Changes to a minibinder against an Actinomycetes cysteine methyltransferase

The target was a cysteine methyltransferase from Actinomycetes, or possibly one domain of it: MDEEYAEAVLDVVEHVPPGRATTYGTVAEVLRERLGRGGPRMVGQVMARSGGAVPWWRVVDASGRPPAAHRTRALALLRAEGCPLTSHDDDARVVLRRAIWWPDDDGPADVGPGVGAPGGDLSGAGAGGS

The starting minibinder had this sequence: MSEVERKIARTERRIRTAKGYYRGHLAAVRATGSPGARRPFEEVAEDFARAIGRLERRLRELREELRRQ

Here is the predicted structure of the unmutated complex.
């Protein structure tokens, strides 16, 4: 595995706030600018191999669909965080025009109290700053 | 700071953040009354526990590498 690329992917995903989401394509675009390589498929491979220590459920495809292998679990986590979804069922998608997050979008997130927010003592750290 | 030292610091930070997520999902399990409703939180907490274990092994390897430099 390209360790530098994998760490860069995880660094981006780790900072996605609760109630927000990014896409494999968005992460790939950011890293193409930073590292000059990669694409959405490579981002997906990193997430499948090494994503277990980051909020992986906040990374969706271009249609707002969570990973198929973990869809029910991802939707439950996204709902708990107040992420806008198109429906209440397993066909739900993230409403990306409301939820999409970019790495330099550190403005106030309008997120409810969420399950899986960075630690209890990280409540202020999860806000991202103005 | 050397490249190995930067990797150590990054790994330590990722472990701390992952432990926060782990604890948060355990709290969600305890707060959820229905077995079906709490299963996603249980499974994610287990995934975080496994990932933390892998990161701790990686951290030991990096610390050993640093001692050899």
């Amino acid at each position: 595995m390209d360790e530098e690329y994998a760490e860069a992917v995880l660094d981006v995903v780790e900072h996605v706030p609760p109630g927000r989401a990014t896409t494999y394509g968005t992460v790939a675009e950011v890293l193409r600018e930073r590292l000059g390589r990669g694409g959405p498929r490579m981002v997906g491979q990193v997430m499948a191999r090494s994503g277990g220590a980051v909020p992986w459920w906040r990374v969706v495809d271009a249609s707002g669909r969570p990973p198929a292998a973990h869809r029910t679990r991802a939707l439950a986590l996204l709902r708990a965080e107040g992420c806008p979804l198109t429906s209440h069922d397993d066909d739900a998608r993230v409403v990306l025009r409301r939820a999409i997050w970019w790495p330099d979008d550190d403005g106030p997130a309008d997120v409810g109290p969420g399950v899986g927010a960075p630690g209890g003592d990280l409540s202020g750290a999860g806000a991202g700053g103005s | 700071m050397s490249e190995v030292e930067r990797k150590i610091a990054r790994t330590e930070r990722r472990i701390r953040t992952a432990k926060g997520y782990y604890r948060g999902h355990l709290a969600a399990v305890r707060a959820t009354g229905s077995p079906g409703a709490r299963r996603p939180f249980e499974e994610v907490a287990e995934d975080f526990a496994r990932a933390i274990g892998r990161l701790e092994r990686r951290l030991r390897e990096l610390r050993e590498e640093l001692r050899r430099q």

All structures and outcomes here were computed rather than measured, and real binding may differ.

The first design carried Y21D, in the binder's first helix, and was predicted to bind far worse than the start. The tyrosine had rested against target P55, W57 and P118 and formed a hydrogen bond with target R58. With aspartate there, the binder could not be placed reliably on the target. This suggested that the starting sequence relied on contacts that a short, charged side chain could not supply. The start remained the running best.

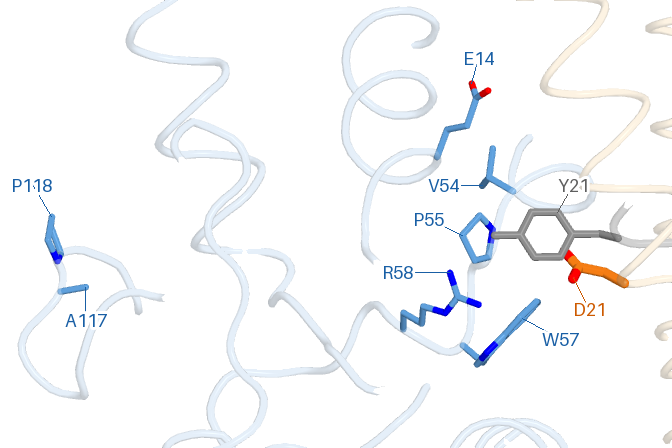
Binder change Y21D, with the old side chain in gray, the new one in orange, and target residues including P55, W57, R58 and P118 in blue. Only one of the repeated predictions is pictured each time, with dashes for its possible hydrogen bonds; the discussion ignores those that don't recur across predictions.

With A18L, also in the first helix, predicted affinity fell sharply. Leucine touched target A53 as alanine had, but the binder shifted. Its second helix gained contacts with target A53, T72 and A76, while binder R13 lost its salt bridge to target D11, and binder T17 and H25 parted from target E14 and W57, respectively. The larger side chain probably could not fit without displacing the helix.

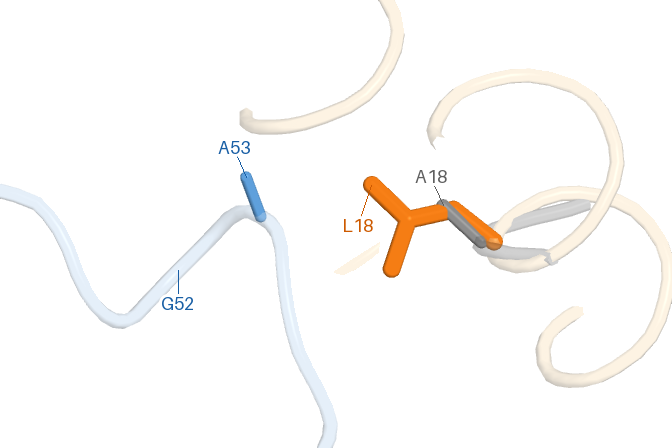
A18L beside target G52 and A53, with the old binder laid onto the new pose.

R58L, in the binder's second helix, lowered predicted affinity. The arginine had only grazed target E3, and leucine found no lasting partner. Elsewhere, binder R13 lost its salt bridge to target E14. Removing a positive charge near an acidic surface may have weakened the attraction, though the direct contacts explained little.

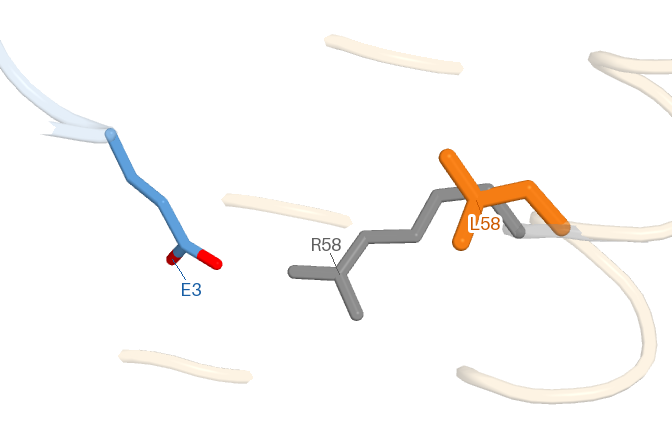
Binder change R58L, shown with target E3.

The design with A28Q, in the first helix, was predicted to bind better and became the running best. Alanine had lain against target V115, whereas the longer, polar glutamine made only glancing contact with target A80. Binder F48 also lost its contact with target V54. These differences did not account for the gain.

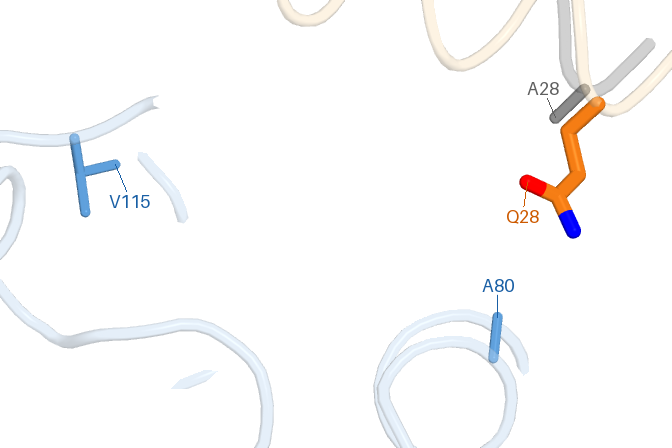
A28Q with target A80 and V115.

Adding R10Y to the first helix made predicted affinity fall. In the running best, this arginine had just brushed target E7 and D11, while the tyrosine settled against E7. An aromatic ring was probably a poor exchange for a positive charge, which can attract acidic residues even without close contact.

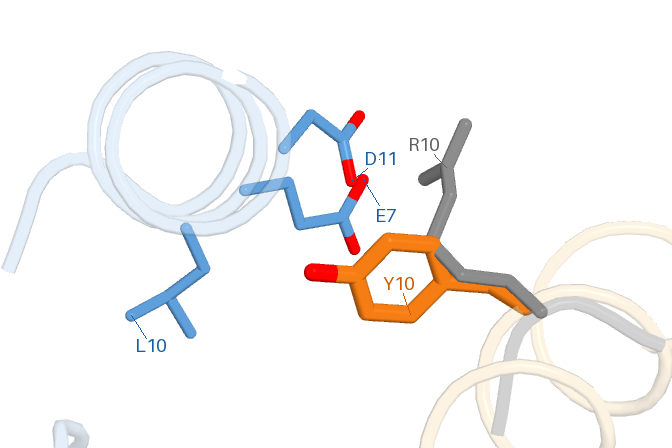
R10Y near target E7, L10 and D11.

D47L, in the second helix, was predicted to bind far worse than the running best. The aspartate had formed a salt bridge with target R73, and leucine made only faint contact with target G52, W56 and R73. The likely cost was the lost charge pairing, with little hydrophobic packing to compensate.

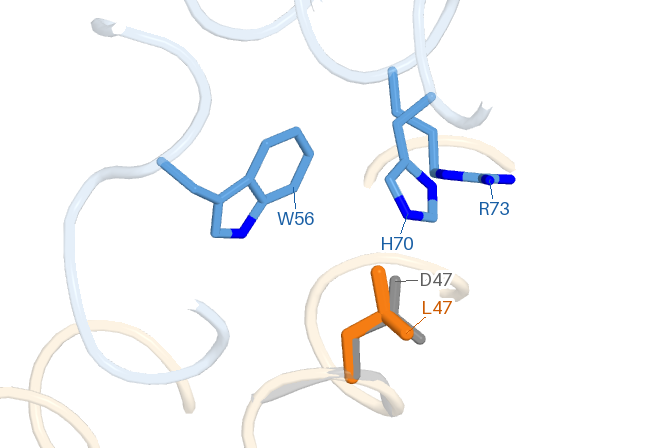
D47L with target W56, H70 and R73, the old binder overlaid on the new pose.

K7V, in the first helix, left predicted affinity about the same and was not kept. The binder shifted on the target, but neither lysine nor valine held a consistent contact with it, which may explain why the position tolerated the change.

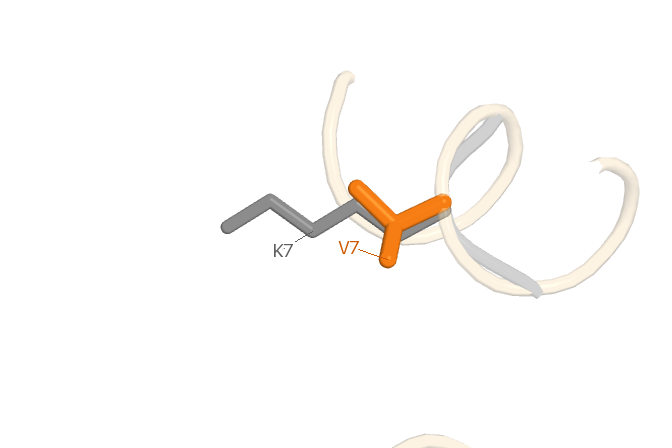
K7V, with the old binder overlaid on the new pose and no target residue near enough to draw.

Predicted affinity dropped steeply with F48Y in the second helix. Phenylalanine had sat against target A53 and W57. Tyrosine kept those contacts, added target G52 and V54, and formed a hydrogen bond to the V54 backbone, so the contacts alone did not explain the drop. One possibility was that burying a hydroxyl in this largely nonpolar spot cost more than the hydrogen bond returned.

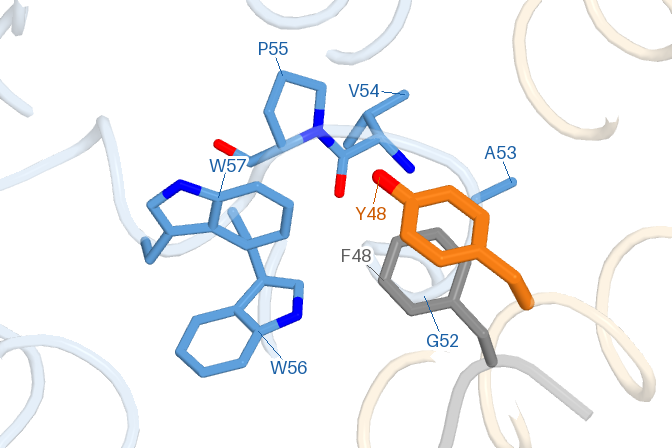
F48Y among target G52, A53, V54 and W57.

H25I, in the first helix, raised predicted affinity and joined A28Q in the running best. Both histidine and isoleucine lay against target W57, but the nonpolar, branched isoleucine may have fitted the indole ring better. Binder Q28 now rested on target A80, and binder F48 regained target V54. Meanwhile, binder Y21 lost its contact with target W57 and traded its hydrogen bond to target R58 for one to the backbone of target E14.

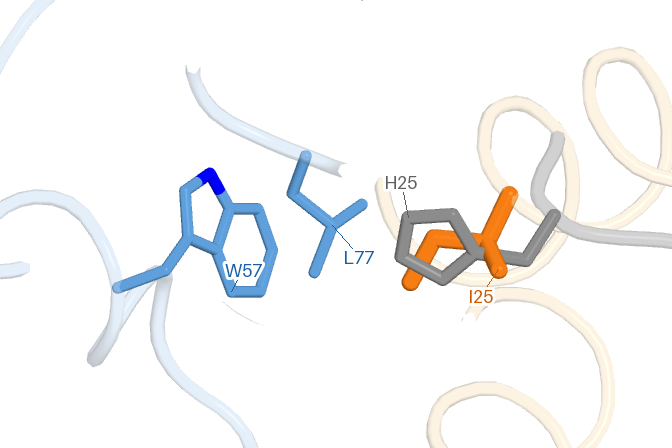
H25I beside target W57 and L77.

The design carrying R14K, in the first helix, was predicted to bind worse. Arginine had formed salt bridges with target E7, D11 and E14 while lying against target L10, and lysine only skimmed these residues. Since the charge was unchanged, the site seemed to need arginine's reach and its broad guanidinium group, which can engage several carboxylates at once.

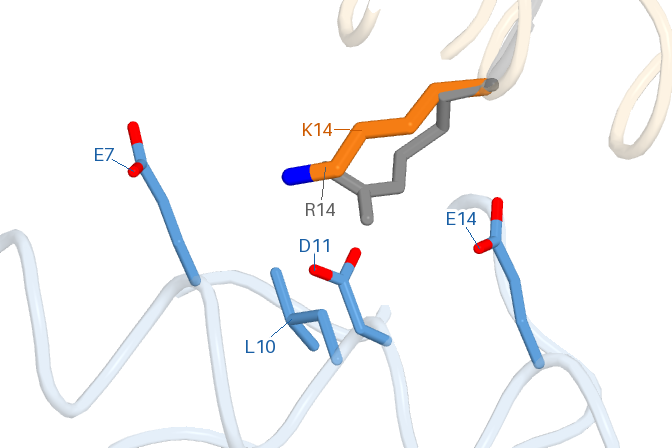
R14K with target E7, L10, D11 and E14, the old binder superimposed on the new pose.

Y21D, now made alongside A28Q and H25I, was predicted to bind better and was carried into the running best. The tyrosine had touched target P55 and bonded to the backbone of target E14, while aspartate lay at the edge of contact with target P55 and R58. A loose attraction to that arginine may have helped. The same change had been very damaging in the starting sequence, but here the tyrosine had already left target W57 and was perhaps easier to spare. Neither A28Q nor H25I was tested alone with Y21D, so the reversal could not be assigned to either.

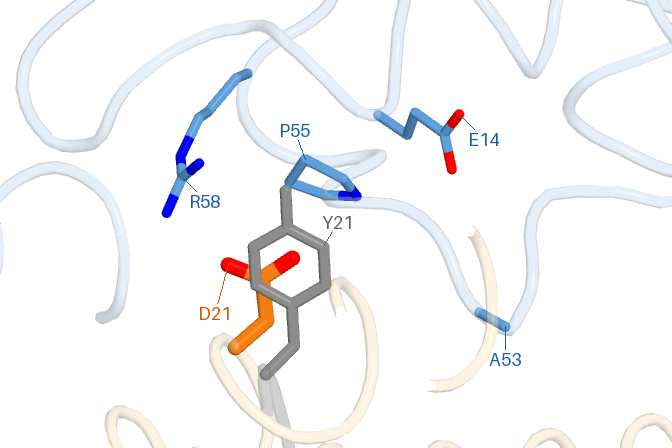
Y21D with target E14, A53, P55 and R58.

R14P brought a large fall in predicted affinity. The arginine's salt bridges to target E7, D11 and E14 and its contact with target L10 gave way to a marginal touch on E14. Binder R10 also lost its salt bridge to target D11. Besides removing the charge, proline may have disturbed the first helix, since it cannot donate a backbone hydrogen bond.

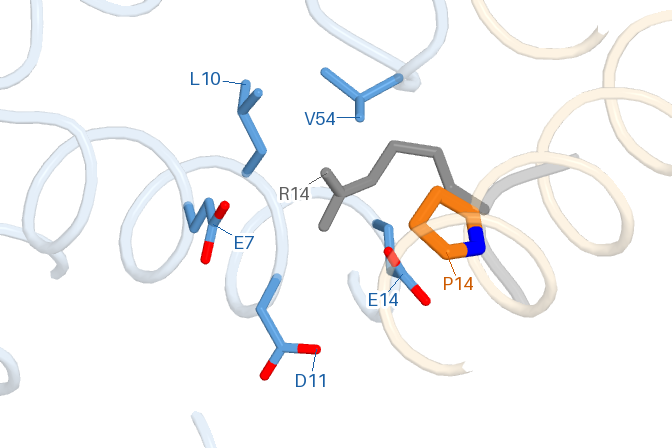
R14P with target residues including E7, L10, D11 and E14.

With R13N, in the first helix, predicted affinity was essentially unchanged, and the running best kept its arginine. Salt bridges to target D11 and E14 were replaced by slight contact with E14. Those bridges apparently added little, perhaps because binder R14 already engaged the same acidic residues.

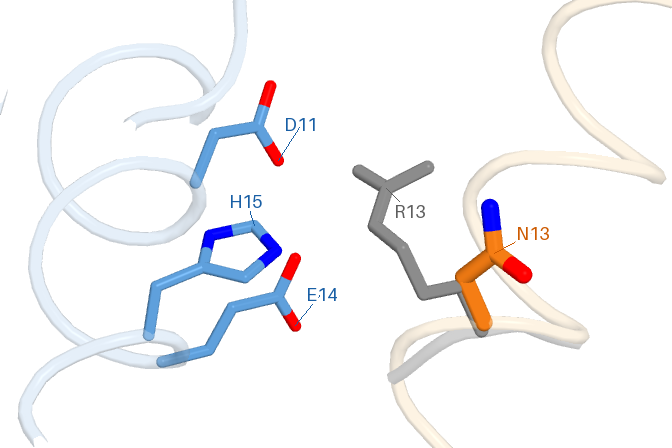
R13N near target D11, E14 and H15.

P40Y, in the second helix, was predicted to bind worse. Proline had fitted against target R73 and A76, whereas tyrosine met target T72 and R73, and binder A51 lost contact with target G52. The compact proline probably let this helix sit more snugly than the bulky aromatic ring did.

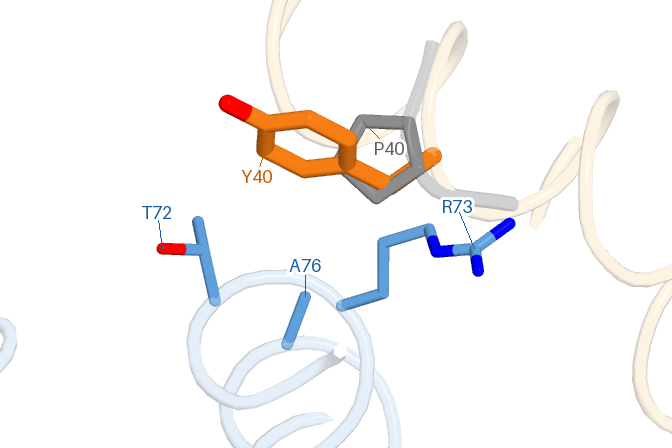
P40Y beside target T72, R73 and A76.

Predicted affinity fell a long way with R14N. Asparagine still touched target E14 but made none of the arginine's salt bridges and did not reach target L10. Together with the lysine and proline results, this suggested that the position needed charge, length and the guanidinium shape in combination.

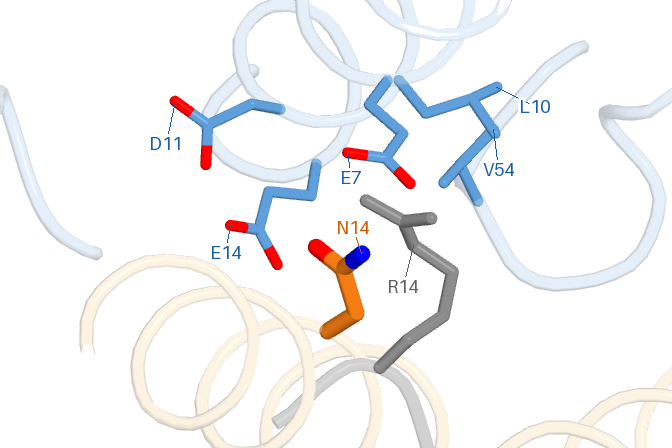
R14N with target residues including E7, L10, D11 and E14.

L55Y, in the second helix, made no clear difference to predicted affinity and was not adopted. Leucine had scarcely reached target A53, and tyrosine made fuller contact with it. Extra packing at this margin of the interface seemed to be worth little.

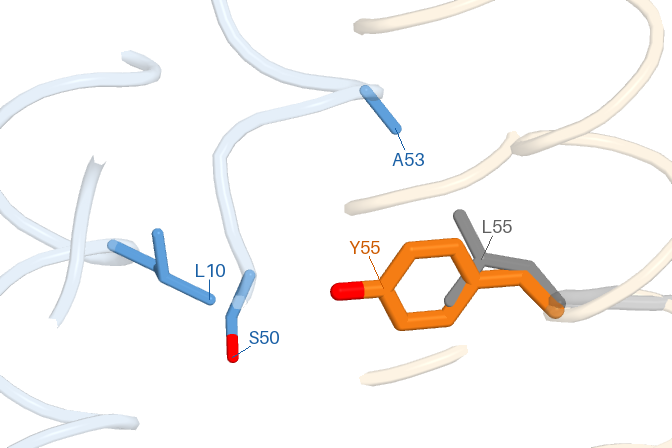
L55Y near target L10, S50 and A53.

V44M, in the second helix, reduced predicted affinity. Valine had nestled against target W56, R73 and L77. Methionine kept these and also reached target W57, but binder P40 came away from target A76. The longer, more flexible side chain may have crowded a space that valine already filled well.

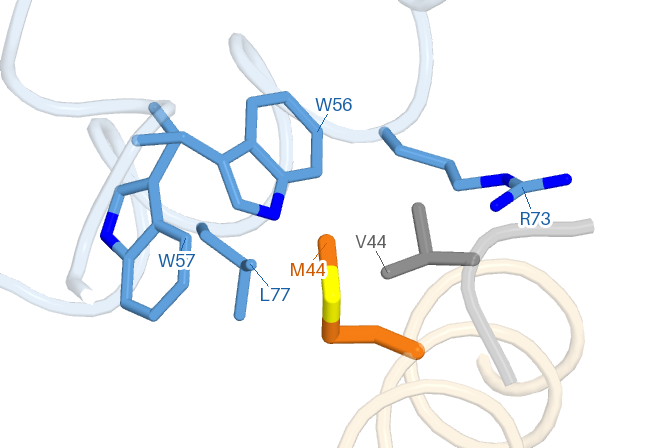
V44M among target W56, W57, R73 and L77.

The design with I25L was predicted to bind worse. Isoleucine's contact with target W57 was lost, and leucine only grazed target L77. New contacts from binder V44 to target W57 and from binder F48 to target G52 did not compensate. Since the two side chains are equal in size and similarly nonpolar, isoleucine's branch near the backbone probably placed it better against the tryptophan.

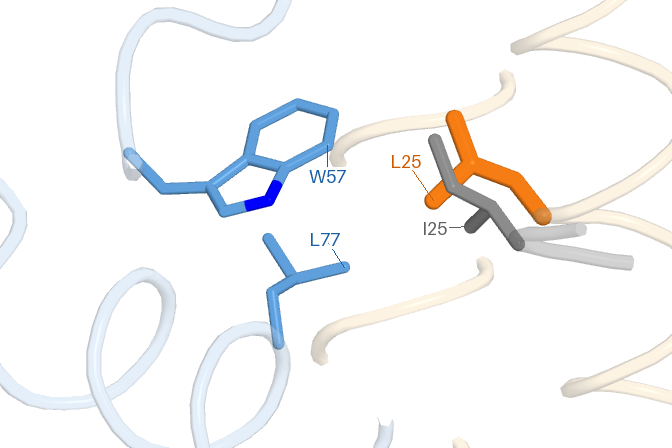
I25L beside target W57 and L77.

The best design overall combined A28Q, H25I and Y21D, had a confidently modelled interface, and was predicted to bind far better than the start: MSEVERKIARTERRIRTAKGDYRGILAQVRATGSPGARRPFEEVAEDFARAIGRLERRLRELREELRRQ

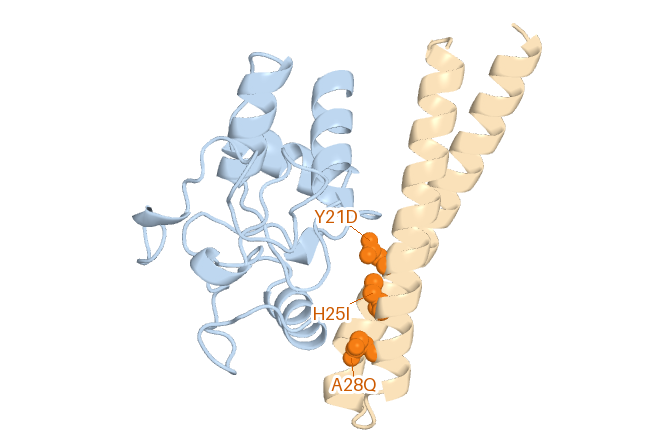
The whole final complex, with the target in pale blue, the binder in pale orange and the side chains that differ from the start as orange spheres.

The predictions favored a binder with a closely fitted nonpolar center and complementary charges on either side. Facing the acidic patch of target E7, D11 and E14, binder position 14 needed arginine, and even lysine fell short. Arginine was also preferred to tyrosine at binder position 10 and to leucine at 58, whereas binder R13 could become asparagine at no clear cost. On the other side, target R73 called for an acidic partner at binder position 47. Binder E43 also paired with that arginine but was never varied.

In the center, against target A53, V54, W56, W57 and L77, the predictions favored isoleucine at binder position 25, valine at 44 and phenylalanine at 48, with compact residues nearby at 18 and 40. Binder F41 and A51 added nonpolar contacts but went untested. Glutamine was preferred to alanine at binder position 28, and aspartate was favored at 21 only in the design that already held Q28 and I25. The changes to avoid were added bulk at binder positions 18, 40 and 44, a hydroxyl on the ring at 48, leucine at 25, and the loss of the salt bridges made by binder R14 or D47.